# A nanobody interface on the sulfurtransferase subunit TusB

The nanobody covered a surface of TusB, a sulfurtransferase complex subunit from Zhongshania, made up of an acidic helix, the strands beside it and the loops around the target's N-terminus. All structures were computed, and every change in binding described here is a prediction that was not measured.

Target sequence: MRLHILNSPESLSRCQSLLVETDSLIFIEDAAVLACRQLSGVNADISLYALDDDLKRRGIIAASNVNAVTMEEFVDLCAEHSQCLSW

Starting nanobody (VHH): QVQLQESGGGLVQAGGSLRLSCAASGNIFSKNPMGWYRQAPGKEREFVAGISISGRTRYADSVKGRFTISRDNAKNTVYLQMNSLKPEDTAVYYCAVQWLLLRPTPENVKYWGQGTQVTVSS

The predicted pose of the binder on its target:
Amino acid sequence: MRLHILNSPESLSRCQSLLVETDSLIFIEDAAVLACRQLSGVNADISLYALDDDLKRRGIIAASNVNAVTMEEFVDLCAEHSQCLSW
Amino acid sequence: QVQLQESGGGLVQAGGSLRLSCAASGNIFSKNPMGWYRQAPGKEREFVAGISISGRTRYADSVKGRFTISRDNAKNTVYLQMNSLKPEDTAVYYCAVQWLLLRPTPENVKYWGQGTQVTVSS
């Protein structure tokens, strides 16, 4: 069970083929733009998160299937996944 | 596909105990924090207890010291041991699959169980 940390819009294309349904994605920094997009080819069972501070700084309203999280909640997600991978 | 099956509810006298169980499908159980919520007549659904994948727990103030949440990963089951029950604990209790341990609100729930009635008589 892995948490994929994406920091740019291009990060998704780099990790997409490795995603399994027990994985989660979190969008931080410039990847926050992905939170308001349709993510074709991403399994619906994959949990989607975005750092709320990064959304707010960019004026982004996340889609209903993306959970906006605080920094404390992000740290908690990292602690609970068996691996964290940065892209 | 998520299936949550609650059991263990019933009628009990004040001061008594009950143990609720909730079996969840394996991949969902191993991936997610689990929780218990309750809804008393005329009230909104409220958080009772939550447990993370690694076993960290949270409790509503109203149940701390009386209720204990636990999980058995081998059985894909989460439990709520309810001791020293009071009439105000009367509610329908819902098992929940949660997004986050640290957010004790109904909006944090991915999937709800069907609910089990707990009635505490005086």
């Amino acid at each position: 069970m892995r948490l994929h940390i994406l920091n740019s819009p291009e990060s998704l294309s780099r990790c997409q083929s490795l995603l399994v349904e027990t994985d989660s994605l979190i969008f931080i920094e410039d990847a926050a733009v992905l939170a308001c997009r349709q993510l074709s080819g991403v399994n619906a069972d994959i949990s989607l998160y975005a750092l709320d501070d990064d959304l707010k700084r960019r004026g982004i309203i996340a889609a209903s299937n993306v959970n906006a999280v605080t920094m404390e909640e992000f740290v908690d997600l990292c602690a609970e996944h068996s691996q964290c991978l940065s892209w | 596909q998520v299936q949550l099956q609650e059991s263990g509810g019933g009628l009990v006298q004040a001061g008594g105990s009950l143990r609720l169980s909730c079996a969840a499908s394996g991949n969902i159980f191993s991936k997610n924090p689990m929780g218990w919520y309750r809804q008393a007549p005329g009230k909104e659904r409220e958080f009772v207890a939550g447990i993370s994948i690694s076993g960290r727990t949270r409790y509503a103030d109203s149940v701390k010291g009386r209720f204990t949440i636990s999980r058995d990963n081998a059985k894909n089951t989460v439990y709520l041991q309810m001791n020293s029950l009071k009439p105000e604990d009367t509610a329908v209790y819902y098992c929940a699959v949660q997004w986050l341990l640290l957010r004790p609100t109904p909006e944090n729930v991915k999937y709800w169980g069907q609910g089990t009635q707990v009635t505490v008589s005086s």

Residues are numbered sequentially along each chain, without an antibody numbering scheme. Every substitution was in the binder, and each step was compared with the working design, the best one up to that point.

At the start, the binder's CDR1 lay against target M1 and T22, and CDR2 met E80 and D76 on the helix. CDR3 stretched from that helix to target Y49 and N67 in the strands.

## CDR2, the helix and the flanking loops

Step 1 combined S52→I in CDR2 with L102→Q in CDR3 and gave a predicted loss. S52 had hydrogen-bonded to target E80, while L102 had rested against target E72 and D76. Isoleucine cannot make that hydrogen bond, but the variant could not be placed reliably on the target, so the cause remained open.

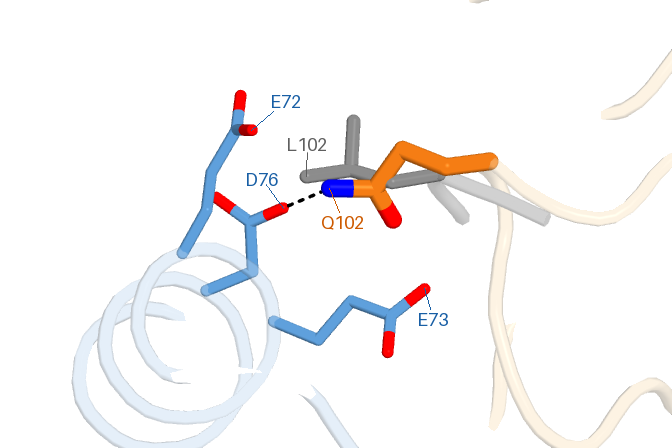
L102→Q near target E72, E73 and D76, with the old side chain in gray, the new one in orange and target residues in blue. Each close-up shows one of several predicted models, with close polar atoms joined by dashes; the discussion ignores those that don't recur across predictions.

In step 2, S30→T, S52→L and L101→N together underperformed in silico by a wide margin. The serine's bond to target E80 was again removed, whereas S30 in CDR1 and L101 in CDR3 had only grazed target M1 and D76, respectively. No dependable complex emerged, and such light contacts did little to explain the size of the loss.

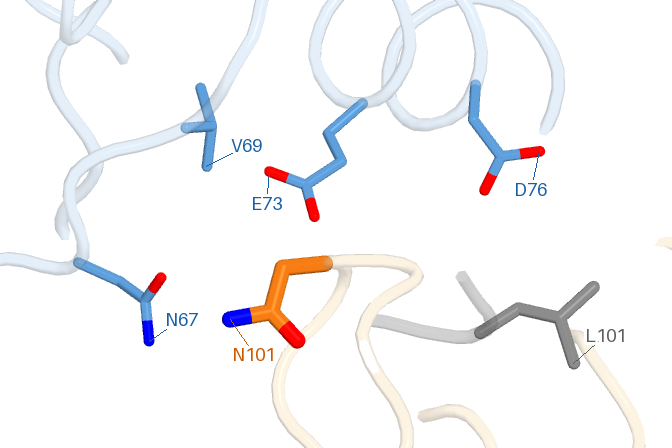
L101→N, with the variant laid onto the earlier design's pose, near target N67, V69, E73 and D76.

With K31→I, S52→D and L102→M, the step 3 variant was less likely to bind, by the model. K31 in CDR1 had touched target M1 and T22 and hydrogen-bonded to S47 and the backbones of E21, D23 and D45. Isoleucine lacks the amine for such bonds, and an aspartate at 52 might have been repelled by target E80. Methionine kept position 102 nonpolar. The binding geometry was too uncertain to check these inferences.

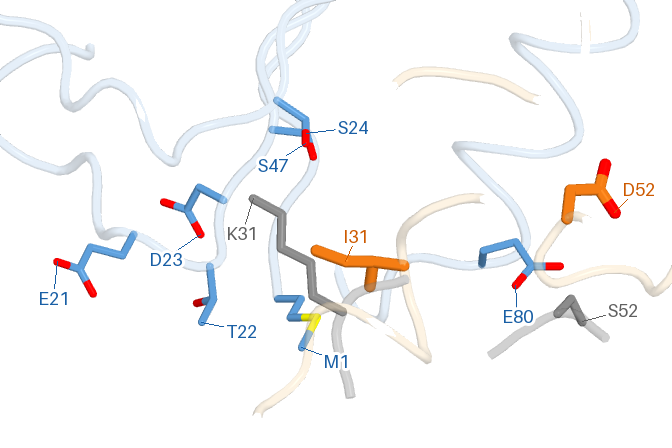
K31→I and S52→D among target M1, E21, T22, D23, S47 and E80.

## CDR3 between the helix and the strands

Step 4 paired L100→D with L102→M, for a large predicted loss. L100 had nestled against target V69, E73 and L77, a partly hydrophobic patch. Although no trustworthy arrangement was found, aspartate seemed poorly suited to it, bringing a negative charge beside both nonpolar side chains and a glutamate.

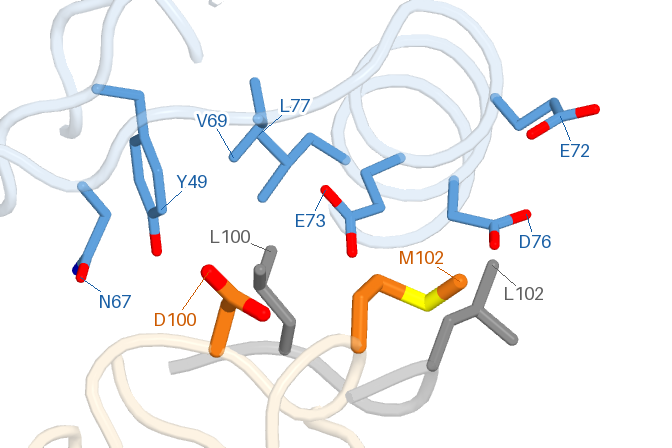
L100→D and L102→M beside target V69, E72, E73, D76 and L77.

L100→A, L102→F and R103→K, tested in step 5, made binding much less likely, by the model, and left the binder's position unresolved. R103 had formed a salt bridge with target E73 and hydrogen bonds to N67 and the backbone of A68. Lysine keeps the charge but lacks the broad guanidinium group that can serve several partners. Alanine would also cover less of the V69 and L77 patch, while phenylalanine added bulk by the helix. Any of these could have contributed.

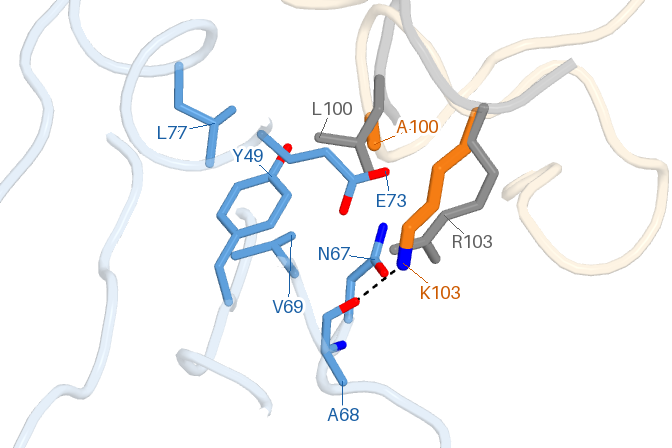
R103→K and L100→A near target N67, A68, V69, E73 and L77.

Step 6 introduced S54→Y and R56→H in CDR2, along with R103→K, and performed about level with the working design in silico. The binder, however, sat differently. Y54 lay against target V75 and A79 in place of the serine's hydrogen bonds to E80. H56 contacted target E72 and hydrogen-bonded to D76, replacing the arginine's salt bridges to D76 and E80. K103 left the partners of R103 for target S47, so the result did not show that lysine could do the arginine's job. The variant was not kept.

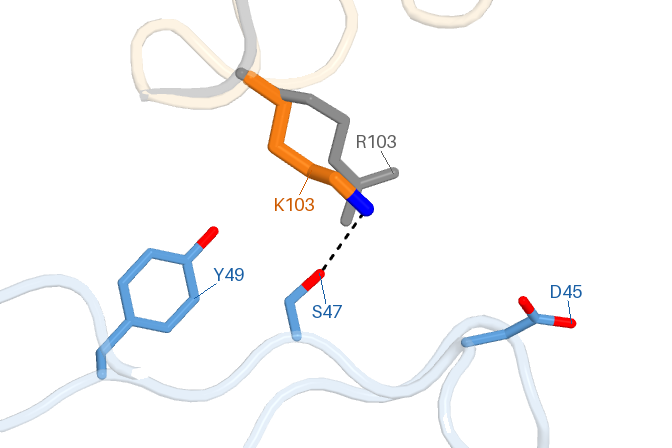
R103→K, with the old binder laid onto the new pose, near target D45, S47 and Y49.

A large predicted loss followed L100→P and L102→A in step 7. Both substitutions shortened leucines that had lain along the helix, and proline also restricts the backbone. Lost nonpolar contact or a distorted CDR3 were plausible causes, though the modelled complex was too doubtful to distinguish them.

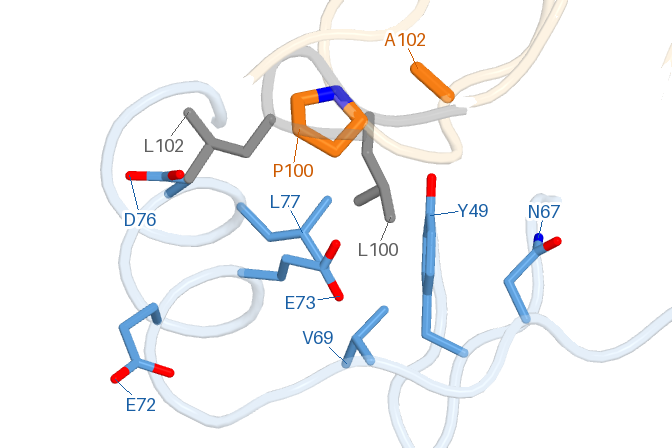
L100→P and L102→A facing target V69, E72, E73, D76 and L77.

Step 8, L101→R with L102→V, also underperformed heavily in silico and yielded no credible placement. An arginine near target D76 might seem attractive, but L101 had hardly engaged that residue and may have mattered more for the shape of the loop. The shorter valine could also have reduced contact with target E72 and D76.

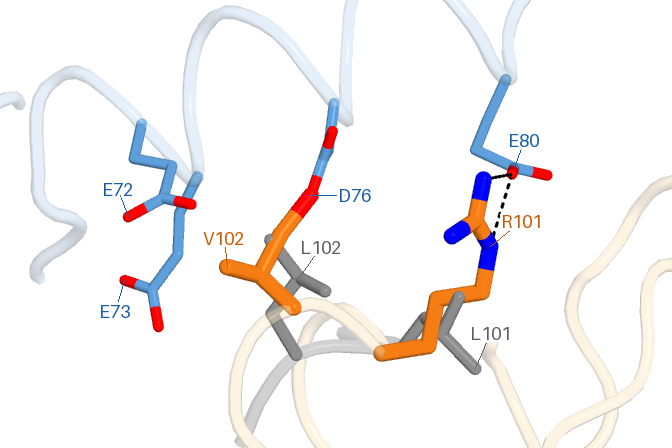
L102→V and L101→R alongside target E72, E73, D76 and E80.

## The helix face and the N-terminal patch

Step 9 combined I53→M, R56→T and L102→I with essentially no predicted change. M53 still touched target M1 but lacked the backbone hydrogen bond of I53 to E80, and binder K31 lost contact with M1. T56 only skimmed target E80, giving up both salt bridges, while I102 added target E73 to its contacts with E72 and D76. The salt bridges thus appeared dispensable, unless the other substitutions compensated. The starting sequence remained the working design.

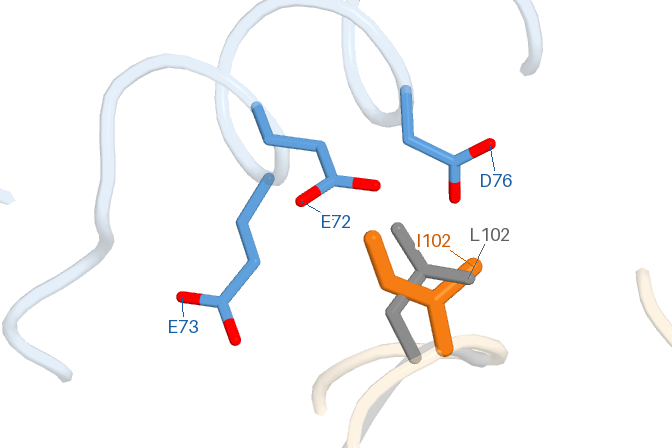
L102→I against target E72, E73 and D76.

S30→R, L102→Q and E107→D produced a predicted gain in step 10 and were carried forward. R30, like the serine, just reached target M1. Q102 retained contact with target D76 but not E72, and D107 in CDR3 brushed target N67, where the glutamate had had no consistent partner. Binder K31 lost its M1 contact, and I53 and S54 lost their backbone bonds to target E80. These contacts did not explain the gain, although more positive charge in CDR1 may have suited the acidic surface. L102→Q had been part of the loss in step 1, so its accompanying substitutions evidently mattered.

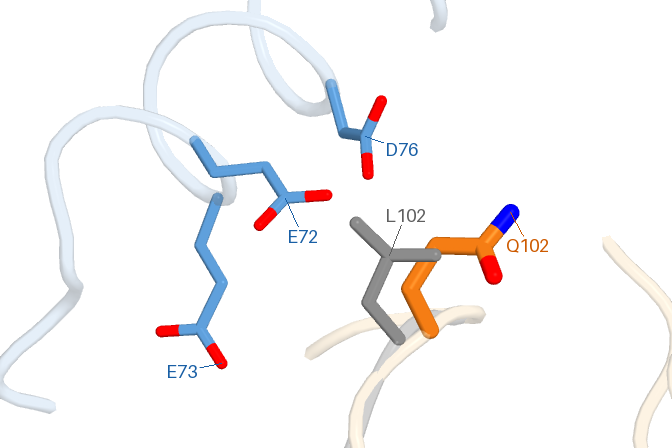
L102→Q next to target E72, E73 and D76.

In step 11, S54→T, R56→Y and L100→F left the binder far less likely to bind, by the model. In the working design, S54 had been marginally in contact with target E80, and R56 had formed a salt bridge to it. Since that bridge had been given up without a net penalty in steps 6 and 9, phenylalanine crowding target V69, E73 and L77 was a reasonable suspect. No reliable structure was available to confirm this.

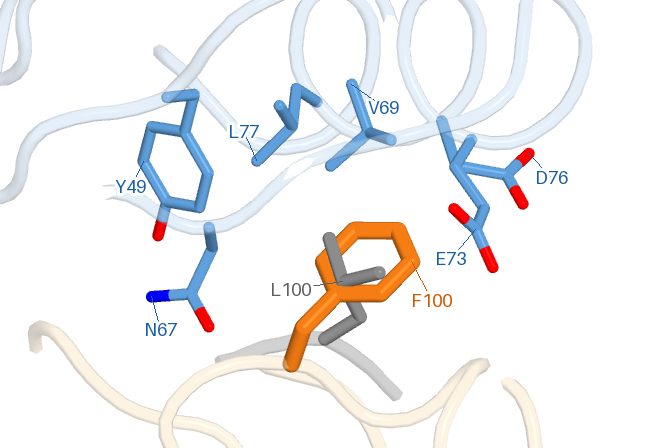
L100→F at target V69, E73 and L77.

The step 12 variant, with K31→G, I53→W and R58→K, outperformed the working design in silico and replaced it. Glycine gave up the lysine's remaining hydrogen bonds, to the backbones of target E21 and D45, and lay lightly against M1 and T22. W53 kept the contact with target M1 using a broader ring, while position 58 in CDR2 had no stable partner before or after. Elsewhere, binder R30 gained a salt bridge to target E21, N32 a hydrogen bond to S47, and W99 a contact with N65. Glycine may have let CDR1 settle differently, but its effect was not separated from that of the tryptophan.

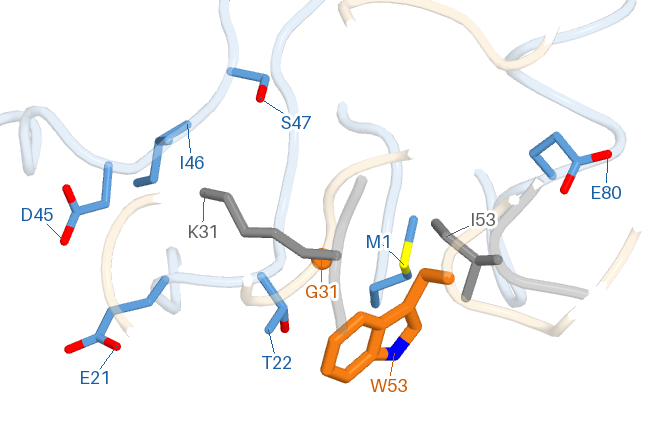
K31→G and I53→W near target M1, E21, T22, D45 and E80.

Step 13 brought S52→I and P104→T, a predicted gain, and both were retained. I52 rested against target E80 instead of hydrogen-bonding to it, and CDR3 position 104 remained without a lasting target contact. Binder L101 now lay against E80 and bonded to it through its backbone, and Q102 gained contact with D76. The R56 salt bridge disappeared, as did the contacts of W99 with target N65 and L100 with V69. Removing the proline may have freed CDR3 to approach E80. S52→I had accompanied a loss in step 1, so its value appeared to depend on the surrounding sequence.

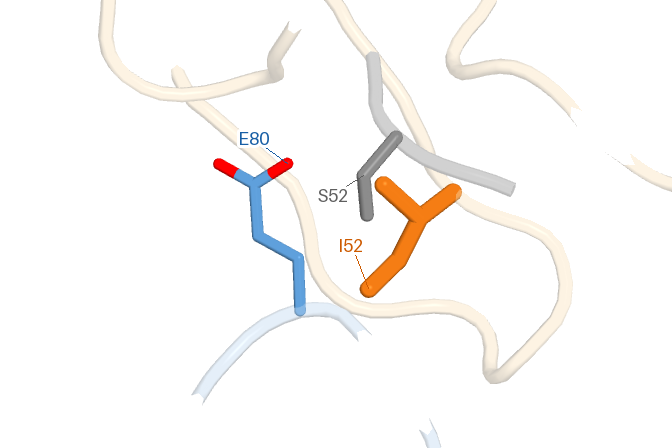
S52→I beside target E80.

## CDR1 and the strand edge

N27→H, P33→K and K110→A in step 14 resulted in a large predicted loss. In CDR1, N27 had lain against target E21 and P33 had been at the fringe of E80, while K110 in CDR3 had hydrogen-bonded to target S47. Alanine could not preserve that bond, and the two larger CDR1 residues may have fitted poorly. The complex was not defined well enough to apportion the loss.

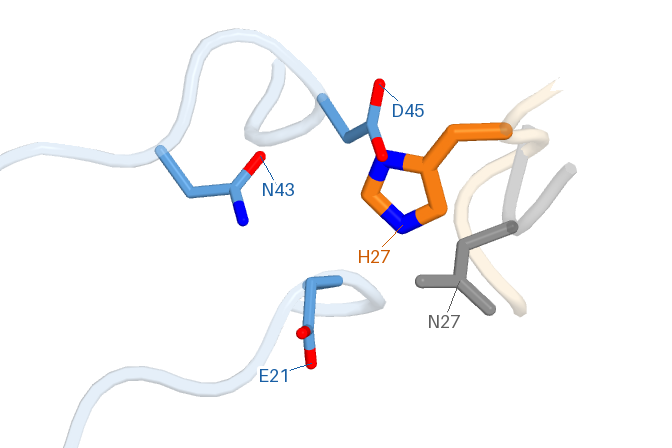
N27→H, with the variant laid onto the earlier design's pose, near target E21, N43 and D45.

Step 15 made W99→N, L101→N and R103→T, and binding became much less likely, by the model. W99 had covered target Y49 and N67, with a backbone hydrogen bond to Y49. L101 had engaged target E80, and R103 had linked N67, A68 and E73. No convincing binding mode remained, probably because small polar residues could supply neither the nonpolar surface nor the arginine's reach and charge.

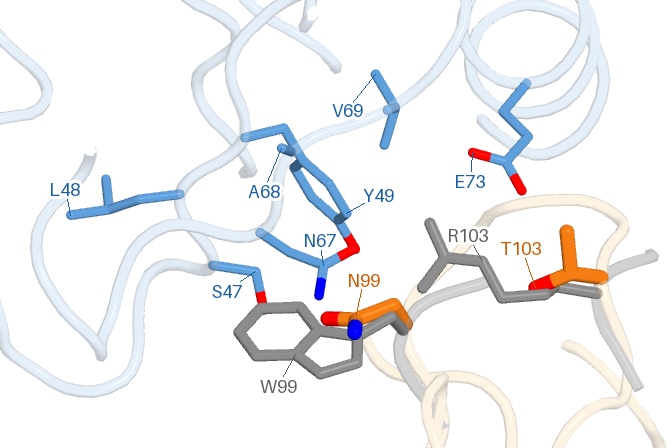
W99→N and R103→T, with the variant laid onto the earlier design's pose, near target Y49, N67, A68 and E73.

For S54→G and Q98→L in step 16, the predicted outcome was about unchanged. Neither the CDR2 nor the CDR3 position made a persistent target contact before or after, which was consistent with the lack of effect. Neither substitution was adopted.

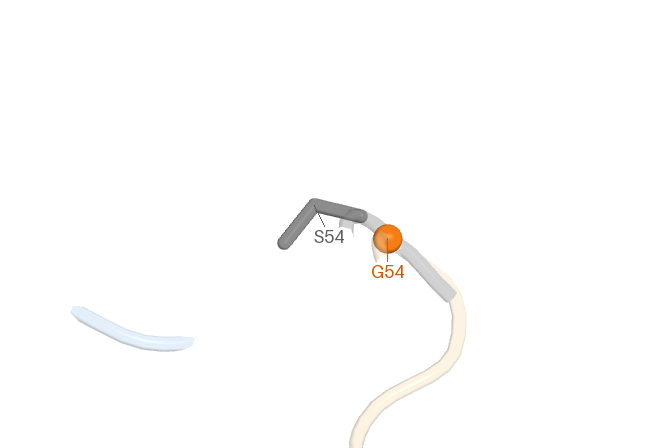
S54→G, with no target residue close enough to be drawn.

Step 17 paired P33→W with K110→R and outperformed the working design in silico, so both were kept. Where proline had scarcely reached target E80, W33 hydrogen-bonded to it and lay against M1 and H81. R110 preserved the bond to target S47, although binder N32 lost its own. Tryptophan offers a broad ring and a hydrogen-bond donor together, making it the likelier source of the gain, but it was not tested alone.

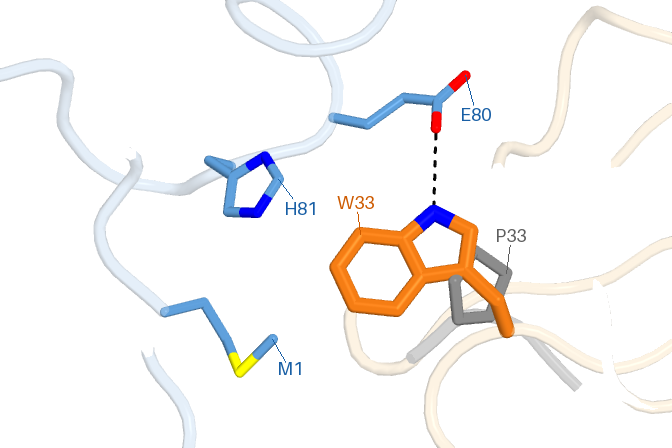
P33→W among target M1, E80 and H81.

## What the predictions favored

The step 17 design was the best overall and was far more likely to bind than the start, by the model, with a confidently predicted interface. It carried S30→R, K31→G, P33→W, S52→I, I53→W, R58→K, L102→Q, P104→T, E107→D and K110→R.

Final nanobody: QVQLQESGGGLVQAGGSLRLSCAASGNIFRGNWMGWYRQAPGKEREFVAGIIWSGRTKYADSVKGRFTISRDNAKNTVYLQMNSLKPEDTAVYYCAVQWLLQRTTPDNVRYWGQGTQVTVSS

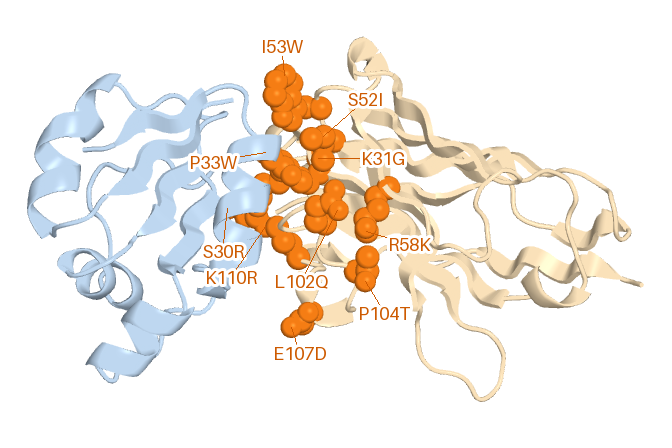
The whole final complex, with the target in pale blue, the binder in pale orange and the side chains that differ from the start as orange spheres.

The predictions favored a CDR3 with tryptophan at 99 over target Y49 and N67, leucine at 100 against E73 and L77, and leucine at 101 against E80. They also favored arginine at 103, joining target E73, N67 and A68, and a long basic donor at 110 for S47. Position 102 was more permissive, accommodating leucine, isoleucine or glutamine beside target D76.

Around target M1, E80, H81 and S82, the favored side chains were large and mostly nonpolar: tryptophans at 33 and 53 and, in the later designs, isoleucine at 52. Target E80 was held by nonpolar contact and hydrogen bonds, including those from W33 and the backbones of 101 and 102, without a salt bridge. At the CDR1 edge, binder N27, F29 and R30 met target D45, E21, T22 and A44, alongside a glycine at 31.

The predictions argued against replacing L100 with acidic, small, rigid or aromatic residues, making position 101 polar or charged, or stripping the large side chains from 99, 103 and 110. They also gave little reason to add positive charge indiscriminately on this acidic surface. Because every step combined substitutions, these preferences were inferred from groups of changes and may not hold for each one alone.